# Reshaping a minibinder for a Campylobacter DUF86 protein

The starting design is a helical minibinder of 65 residues. It sits against its target, a DUF86 domain-containing protein from Campylobacter, mainly through its second and third helices and the loop after them.

Target sequence: MSDDVKRLGDISKRINSINKICEKYGGIYEALENFEEAQPAIMMHLIVCNENIDKLMYSDEIDIKSILSQKELRGIKAIRNIAAHDYEGLDFSIIHDVVKYYLPSIKTNIDRFLVSQKEIGGSSGSNVHKVSNDTAKSKEKEK

Starting design: SVEKMKELVKKVFIEEGYDVENSPMYKFKINSIERDGNADAVIRLLEDSQKPAMRELAEKLKELQ

A model of the two together, with the target as the first chain:
Amino acid sequence: MSDDVKRLGDISKRINSINKICEKYGGIYEALENFEEAQPAIMMHLIVCNENIDKLMYSDEIDIKSILSQKELRGIKAIRNIAAHDYEGLDFSIIHDVVKYYLPSIKTNIDRFLVSQKEIGGSSGSNVHKVSNDTAKSKEKEK
Amino acid sequence: SVEKMKELVKKVFIEEGYDVENSPMYKFKINSIERDGNADAVIRLLEDSQKPAMRELAEKLKELQ
Repeated sequence: MSDDVKRLGDISKRINSINKICEKYGGIYEALENFEEAQPAIMMHLIVCNENIDKLMYSDEIDIKSILSQKELRGIKAIRNIAAHDYEGLDFSIIHDVVKYYLPSIKTNIDRFLVSQKEIGGSSGSNVHKVSNDTAKSKEKEK
Repeated sequence: SVEKMKELVKKVFIEEGYDVENSPMYKFKINSIERDGNADAVIRLLEDSQKPAMRELAEKLKELQ
């Protein structure tokens, strides 16, 4: 499994964790009110997701721009300015908007790509190249 | 106006039992209204609350702008 596929999987997993945290607290607003646990957990997941997207932007293996729209990429990157910059406090409206309006489609598009790699990987693709060393089976299937 | 919107946010937060002097969510809302000159960001946040009082506050803020 490539490092890029692992990064995409980690992003999807962390978005799922954010969704579960929000569900546990009754919603995005309610989770963000919880300074002790839910808010810092959501922020950590968002920061790591942003770091993974940054690394995917410079990858030669997978073109993240073919998976996520420019709007989605701009939406998630807004977290970088809050988390990495000195600020007087968290901008809860930006965090809320990212979680509510950007993460769902980001997760859908990543998961769709990962499923397509799995379906293609059963017959082709980089993961199938490792299986392709057993190509005698493939010739039998085709003919 | 900005001052009327801030007064409404303060009033509702006090009614809901928040200690406004020590509530980061309250302070963010006040600062956001001052920064923006409107309550658009605050309204989007409040509309998503499970608390009816917060959703009602969002509607009242829309009426003030």

All structures and outcomes here are computer predictions, not laboratory measurements.

The binder's Met25, Phe28 and Leu45 cover a patch built around the target's Tyr29 and Phe92. Around that core, the binder's Arg35, Arg44, Asp48 and Lys51 form salt bridges with the target's Asp91, Asp97, Lys100 and Glu33, respectively. Each round changes the best design so far, called the template, and is compared with it.

## The third helix and its neighbours

Round 1 is A41H+S49M. In the binder, Ala41 on the third helix grazes the target's Ser93, while Ser49 in the following loop rests on the target's Tyr29 and hydrogen-bonds to its Glu30. What is the verdict? Unfavourable: predicted binding goes down, and the variant has no reliable placement. Methionine cannot replace the serine hydroxyl and histidine may crowd the helix, so either could be responsible.

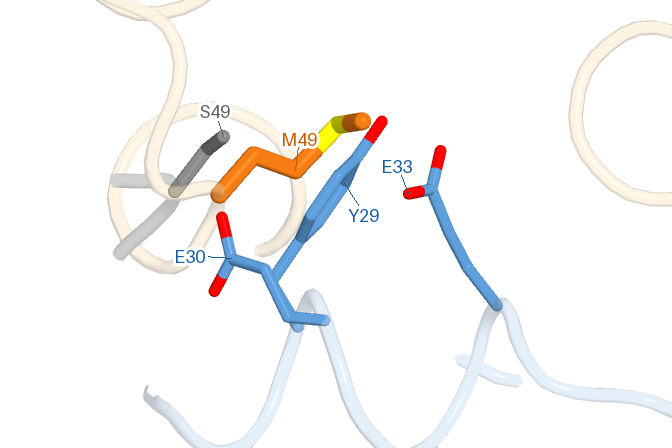
S49M on the template's pose beside the target's Tyr29, Glu30 and Glu33, with the old side chain gray, the new one orange and target residues blue. The close-ups each come from a single predicted structure, whose polar contacts are dashed; the text goes by what most predictions agree on, which may be fewer bonds.

Round 2, F28Y+L45I, alters the core. Phe28 lies against the target's Asp91, Phe92 and Ser93, and Leu45 against its Tyr29, Phe92 and His96. Does this variant bind more tightly? No, predicted binding is weaker, and the docking becomes uncertain. An added hydroxyl or a shifted branch point may be enough to spoil a close fit.

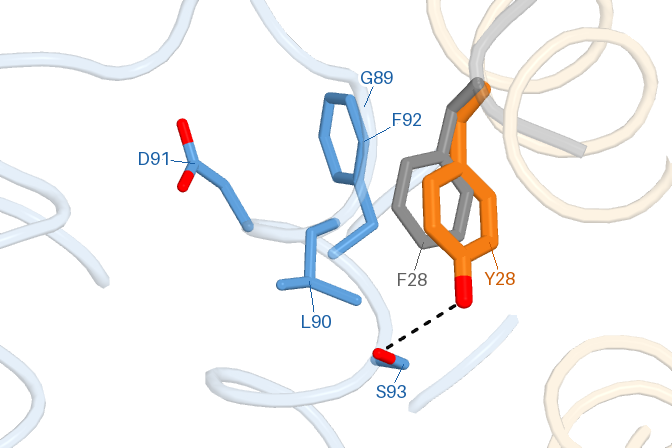
F28Y beside the target's Asp91, Phe92 and Ser93.

Round 3 is D48P+Q50M. Asp48 hydrogen-bonds to the target's His96 and pairs with its Lys100, while Gln50 packs and hydrogen-bonds at the target's Gly26 and Glu30. Would I regret ordering it? Probably: modelled binding gets worse, with no convincing pose. Both polar side chains are gone, and proline may also distort the third helix.

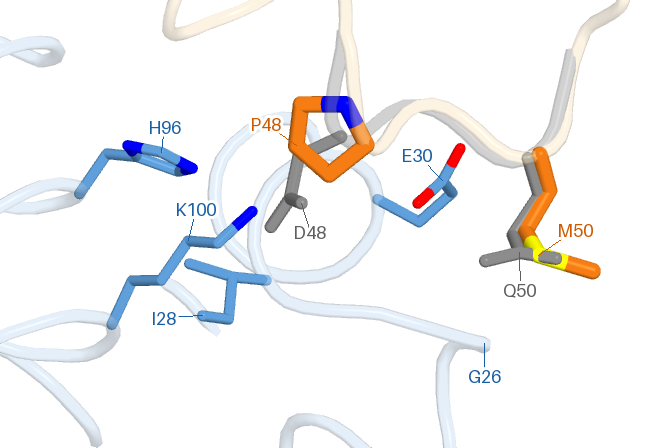
D48P+Q50M on the template's pose, near the target's Gly26, Glu30, His96 and Lys100.

## Around the target's Tyr29 and Glu33

In round 4, K51R+M54I replaces the lysine paired with the target's Glu33 and a fourth-helix methionine that brushes its Tyr29. What does that do to binding? Nothing notable: the prediction holds steady, and the template stays.

Arg51 only skims the target's Glu30, and Ile54 has no lasting contact. The binder's Tyr18 and Lys29 lose their hydrogen bonds to the target's Glu33 and Tyr29, but Lys29 takes over the Glu33 salt bridge and the binder's Pro24 meets the target's Phe35. Gains and losses appear to cancel.

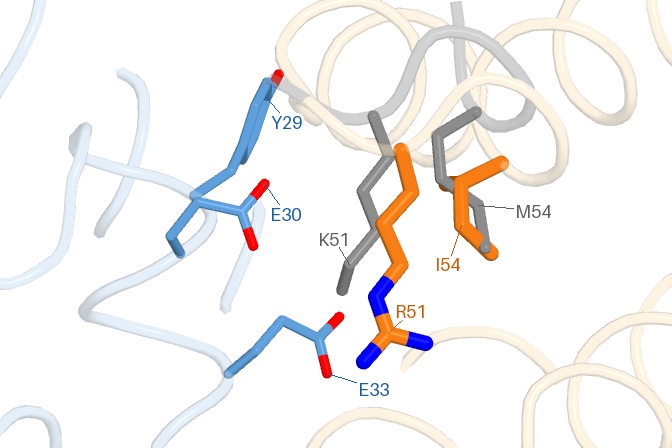
K51R+M54I near the target's Tyr29, Glu30 and Glu33.

Round 5, L45I+S49I, changes two residues that pack on the target's Tyr29, with Ser49 also bonding to its Glu30. How does the pair rate? Poorly: computed binding falls and no clear pose emerges. Isoleucine branches close to the backbone, which could be awkward at either site, and it offers the glutamate no hydrogen bond.

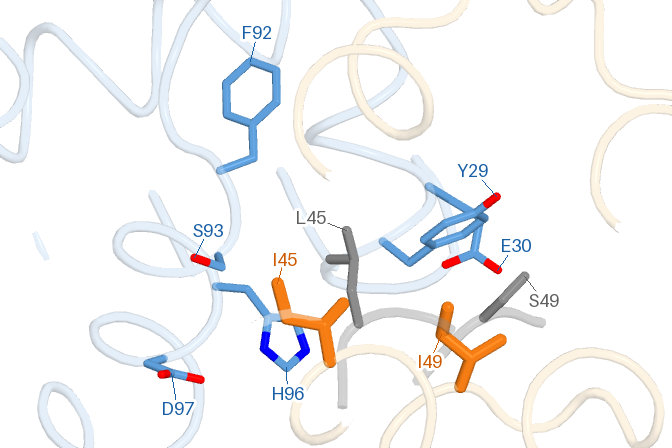
L45I+S49I among the target's Tyr29, Glu30, Phe92 and His96.

Round 6 is Y18W+R44K. The binder's Tyr18 reaches from a loop to hydrogen-bond with the target's Glu33, and Arg44 pairs with its Asp97. Is the variant a tighter binder? No, it is predicted to be weaker, and its position is unresolved. Lysine keeps the charge but loses arginine's forked tip, while tryptophan trades a hydroxyl for bulk. Either could matter.

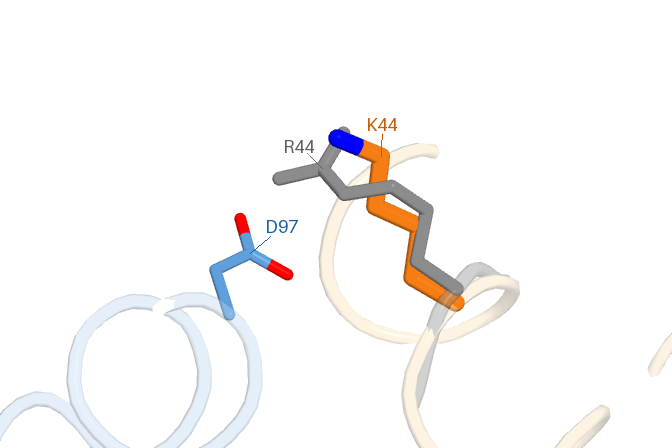
R44K beside the target's Asp97.

## The loop facing the target's Glu30

Round 7 tries S49V alone, replacing the serine that touches the target's Tyr29 and Glu30. Is this an order I'd regret? Probably, since predicted binding worsens and the complex no longer settles reliably. Valine is only a little larger than serine, so the missing hydrogen bond or the branched shape is the likely trouble. Either would also fit the isoleucine result.

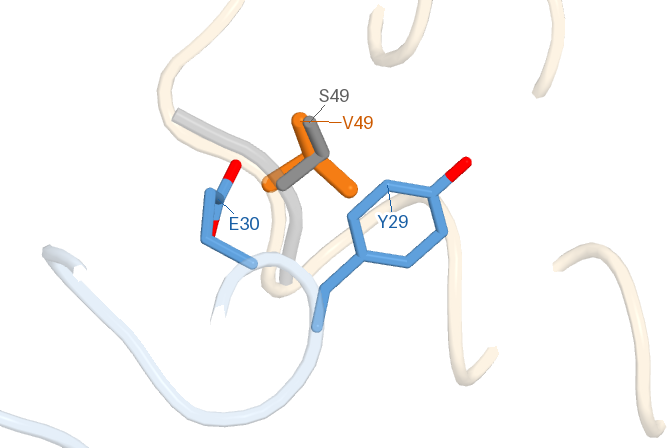
S49V on the template's pose, next to the target's Tyr29 and Glu30.

Round 8, F13L+S49V, combines that change with a smaller replacement for Phe13, a first-helix residue at the fringe of the target's Tyr29. What happens to binding? It weakens in the model, again without a dependable pose. Valine alone already does this, so all we learn about Leu13 is that it does not rescue the design.

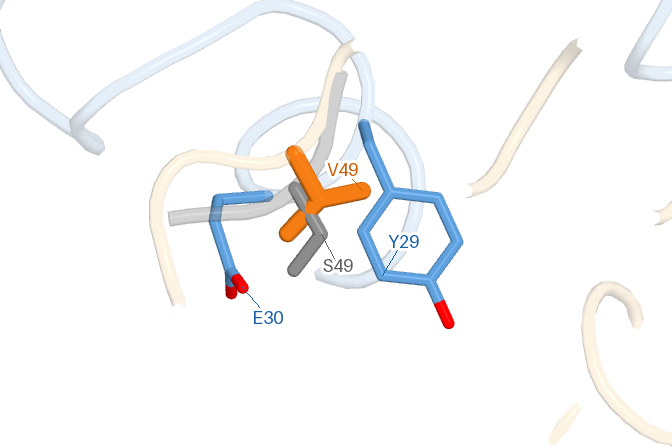
S49V beside the target's Tyr29 and Glu30.

Round 9 is Q50F. The glutamine hydrogen-bonds to the backbone of the target's Gly26 and uses its own backbone to bond with the target's Glu30. What verdict does it earn? An unfavourable one: predicted binding drops, and the placement is uncertain. A rigid, nonpolar ring cannot make the side-chain bond and probably suits this polar edge badly.

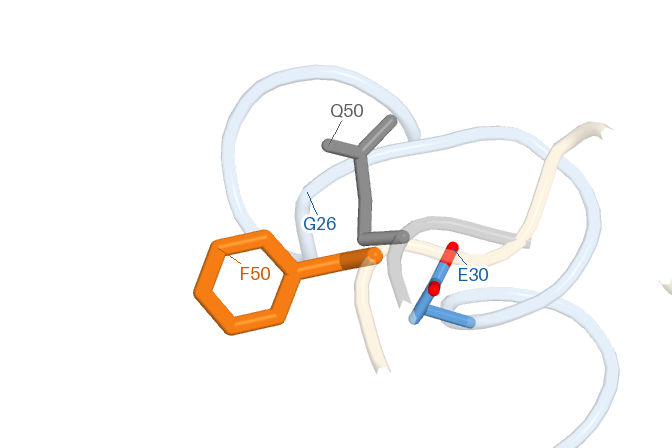
Q50F beside the target's Gly26 and Glu30.

## The rim of the Phe92 and His96 patch

Round 10, P24Q, changes a second-helix proline that just reaches the target's Phe92. Does it bind more tightly than the template? Yes, predicted binding is tighter, and this becomes the new template.

Gln24 packs against the target's Phe35 and Phe92 and hydrogen-bonds to its Gln39. Glutamine seems well matched here, with a stem long enough to lie along the aromatic rings and an amide for the polar partner beyond.

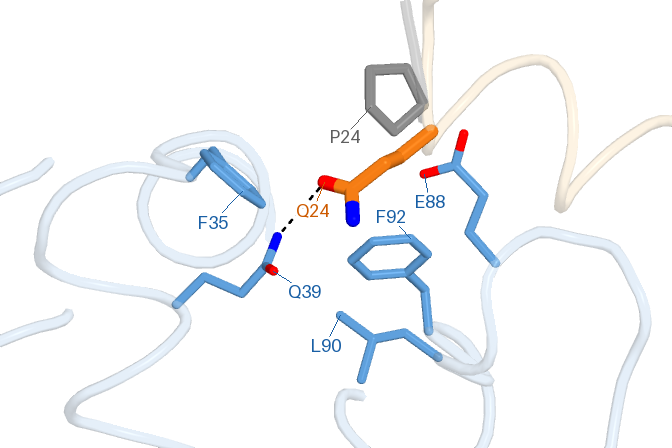
P24Q with the target's Phe35, Gln39 and Phe92.

Round 11 is R44L, at the arginine paired with the target's Asp97. Would ordering it be a mistake? Probably: modelled binding gets much worse, and no trustworthy pose remains. This single change implicates Arg44 directly, most likely because leucine leaves the aspartate without its charged partner.

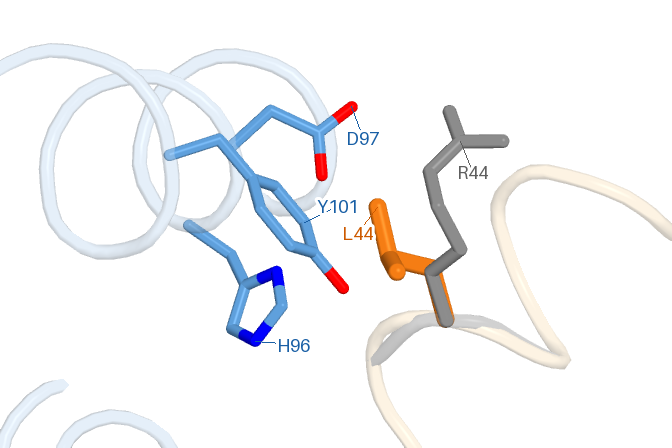
R44L on the template's pose, near the target's His96, Asp97 and Tyr101.

Round 12, D48S+Q50R, changes the aspartate that holds the target's His96 and Lys100 and the glutamine lying on its Gly26 and Glu30. What does this do to binding? It strengthens predicted binding greatly, and both changes join the template.

Ser48 gives up the salt bridge but hydrogen-bonds to both His96 and Lys100. Arg50 keeps the packing and the backbone bond to Glu30. Elsewhere, the binder's Arg44 gains a backbone hydrogen bond to the target's His96, and Lys51 gains a salt bridge to its Glu30. A more positive binder plausibly suits this largely acidic surface, though the credit belongs to the pair.

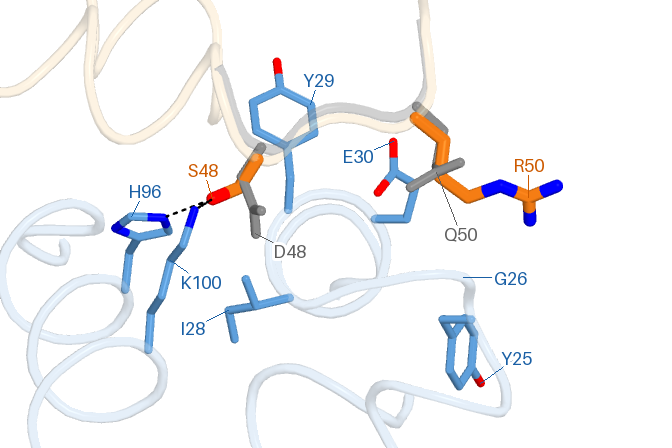
D48S+Q50R with the target's Gly26, Glu30, His96 and Lys100.

## The surroundings of the target's Tyr29

Round 13, F13W, enlarges the ring that brushes the target's Tyr29. How is it judged? Very unfavourably: predicted binding falls sharply. Trp13 still makes only a glancing contact, and the binder's Lys51 loses its bridge to the target's Glu30. The bulkier ring may disturb the binder's own packing, but the contacts do not fully explain so large a drop.

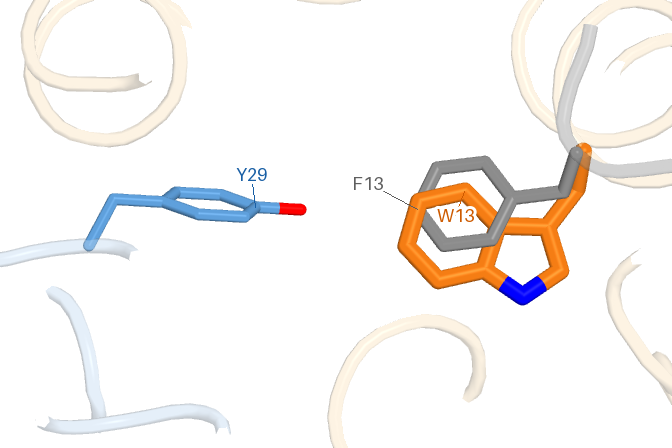
F13W beside the target's Tyr29.

Round 14 is A41V+L46F, both on the third helix. Ala41 sits at the edge of the target's Ser93, and Leu46 packs on its Tyr29. Is binding any tighter? No, it is predicted to be far weaker, with no settled pose. Both replacements add volume, so crowding at one or both sites is a reasonable guess.

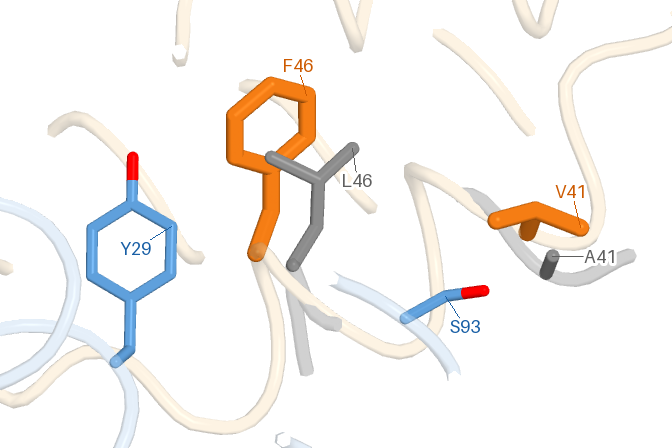
A41V+L46F near the target's Tyr29 and Ser93.

## The polar edges

Round 15 is Q24R+R50E. Gln24 touches the target's Phe35, Gln39 and Phe92, while Arg50 lies on its Gly26 and Glu30. Would I regret this one? Probably, as computed binding gets much worse.

Of those partners, Arg24 keeps only Phe35. Glu50 stays on Glu30 but leaves Gly26, and the binder's Lys51 loses its bridge to Glu30. Repulsion between the glutamates is a likely contributor, as is the lost bond to Gln39.

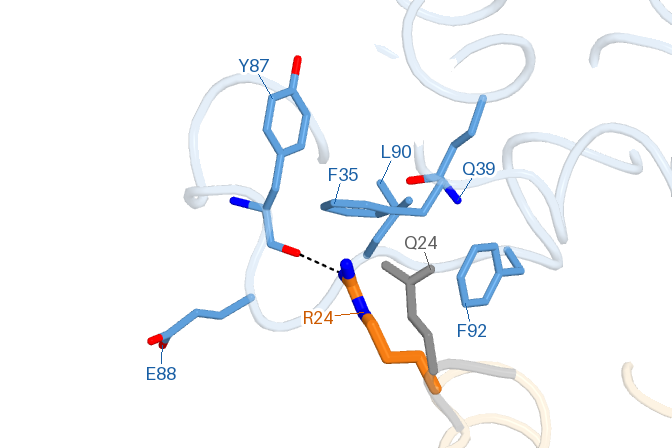
Q24R with the target's Phe35, Gln39 and Phe92.

Round 16, S49H+R50Q, swaps the serine on the target's Tyr29 and Glu30 and restores the original glutamine in place of the arginine on its Gly26 and Glu30. What is the effect on binding? The prediction weakens a great deal.

His49 preserves the serine's contacts, and the binder's Leu45 even gains packing on the target's Phe92. However, Gln50 misses Gly26, and the binder's Lys51 loses its bridges to the target's Glu30 and Glu33. The larger histidine or the lost positive charge may unsettle the loop.

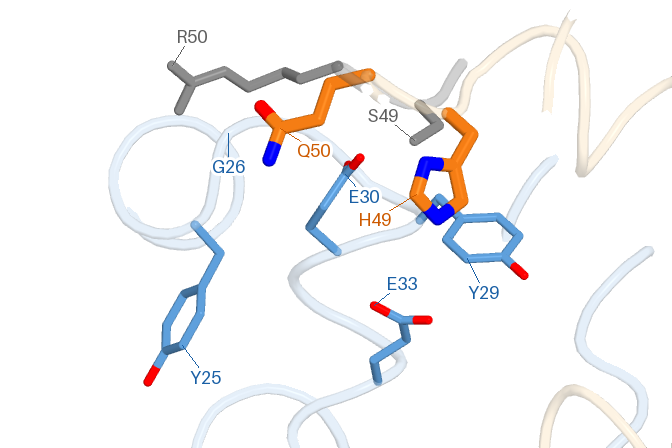
S49H+R50Q with the target's Gly26, Tyr29, Glu30 and Glu33.

## The core and its borders

Round 17, F13Y+A41G, changes residues that lightly touch the target's Tyr29 and Ser93, respectively. What is the verdict here? Favourable: predicted binding goes up, and the template takes both changes.

Tyr13 hydrogen-bonds to Tyr29, the backbone of Gly41 hydrogen-bonds to Ser93, and the binder's Leu45 gains packing on the target's Phe92. The hydroxyl appears to bridge a gap, while dropping alanine's methyl may let the helix come closer. That would fit the setbacks with histidine and valine at 41, although no change there is tested alone.

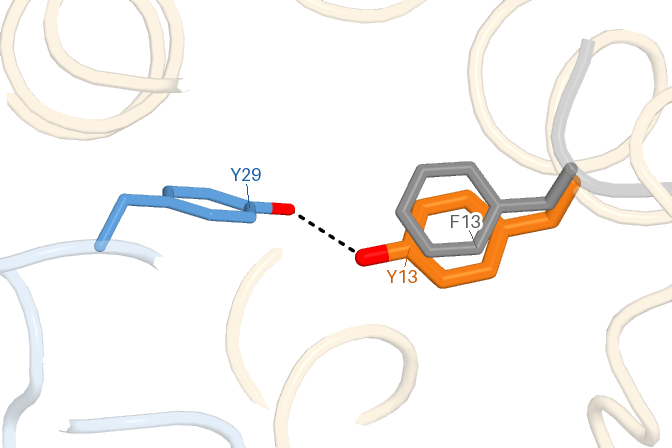
F13Y beside the target's Tyr29.

Round 18 is M25G+R44Q. Met25 packs across the target's Tyr29, Glu33 and Phe92, and Arg44 holds its His96 and Asp97. Does this variant bind more tightly? No, predicted binding is far weaker, and the binder cannot be placed with confidence. Glycine probably leaves a hole in the core and loosens the helix, while glutamine cannot form the salt bridge.

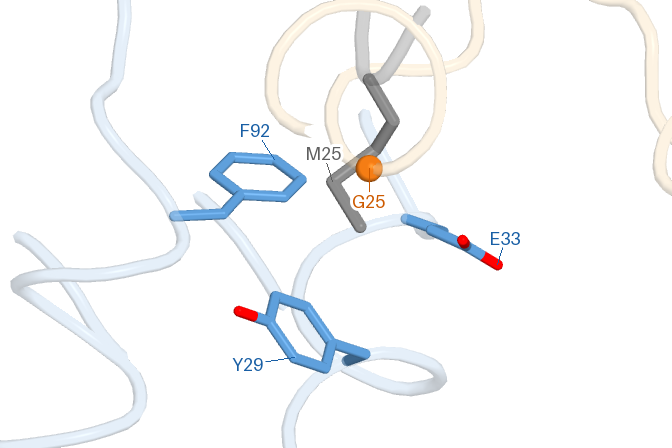
M25G with the target's Tyr29, Glu33 and Phe92.

## What this target wants

The best design comes from round 17 and carries F13Y+P24Q+A41G+D48S+Q50R. It is predicted to bind far better than the starting design, with a confidently modelled interface.

Final design: SVEKMKELVKKVYIEEGYDVENSQMYKFKINSIERDGNADGVIRLLESSRKPAMRELAEKLKELQ

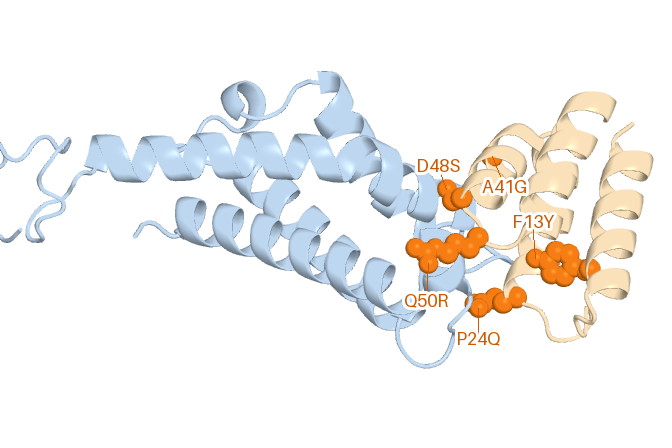
The final complex, with the target pale blue, the binder pale orange and the side chains that differ from the start as orange spheres.

The predictions favor keeping a hydrophobic core of Met25, Phe28 and Leu45 over the target's Tyr29 and Phe92. Around it they favor well-placed hydrogen bonds: the binder's Tyr13 and Lys29 to the target's Tyr29, Tyr18 to its Glu33, Gln24 to its Gln39, and Ser49 to its Glu30. Small residues appear to suit the third helix, with Gly41 against the target's Ser93 and Ser48 against its His96 and Lys100.

The acidic rim is best served in these models by positive side chains: the binder's Arg35 at the target's Asp91, Arg44 at its Asp97, and Arg50 and Lys51 near its Glu30 and Glu33.

The clearest things to avoid, each predicted to weaken binding on its own, are leucine at binder position 44, valine at 49, phenylalanine at 50 and tryptophan at 13. Paired changes also caution against bulk at 41 or 46, negative charge at 50 and reshaping the core.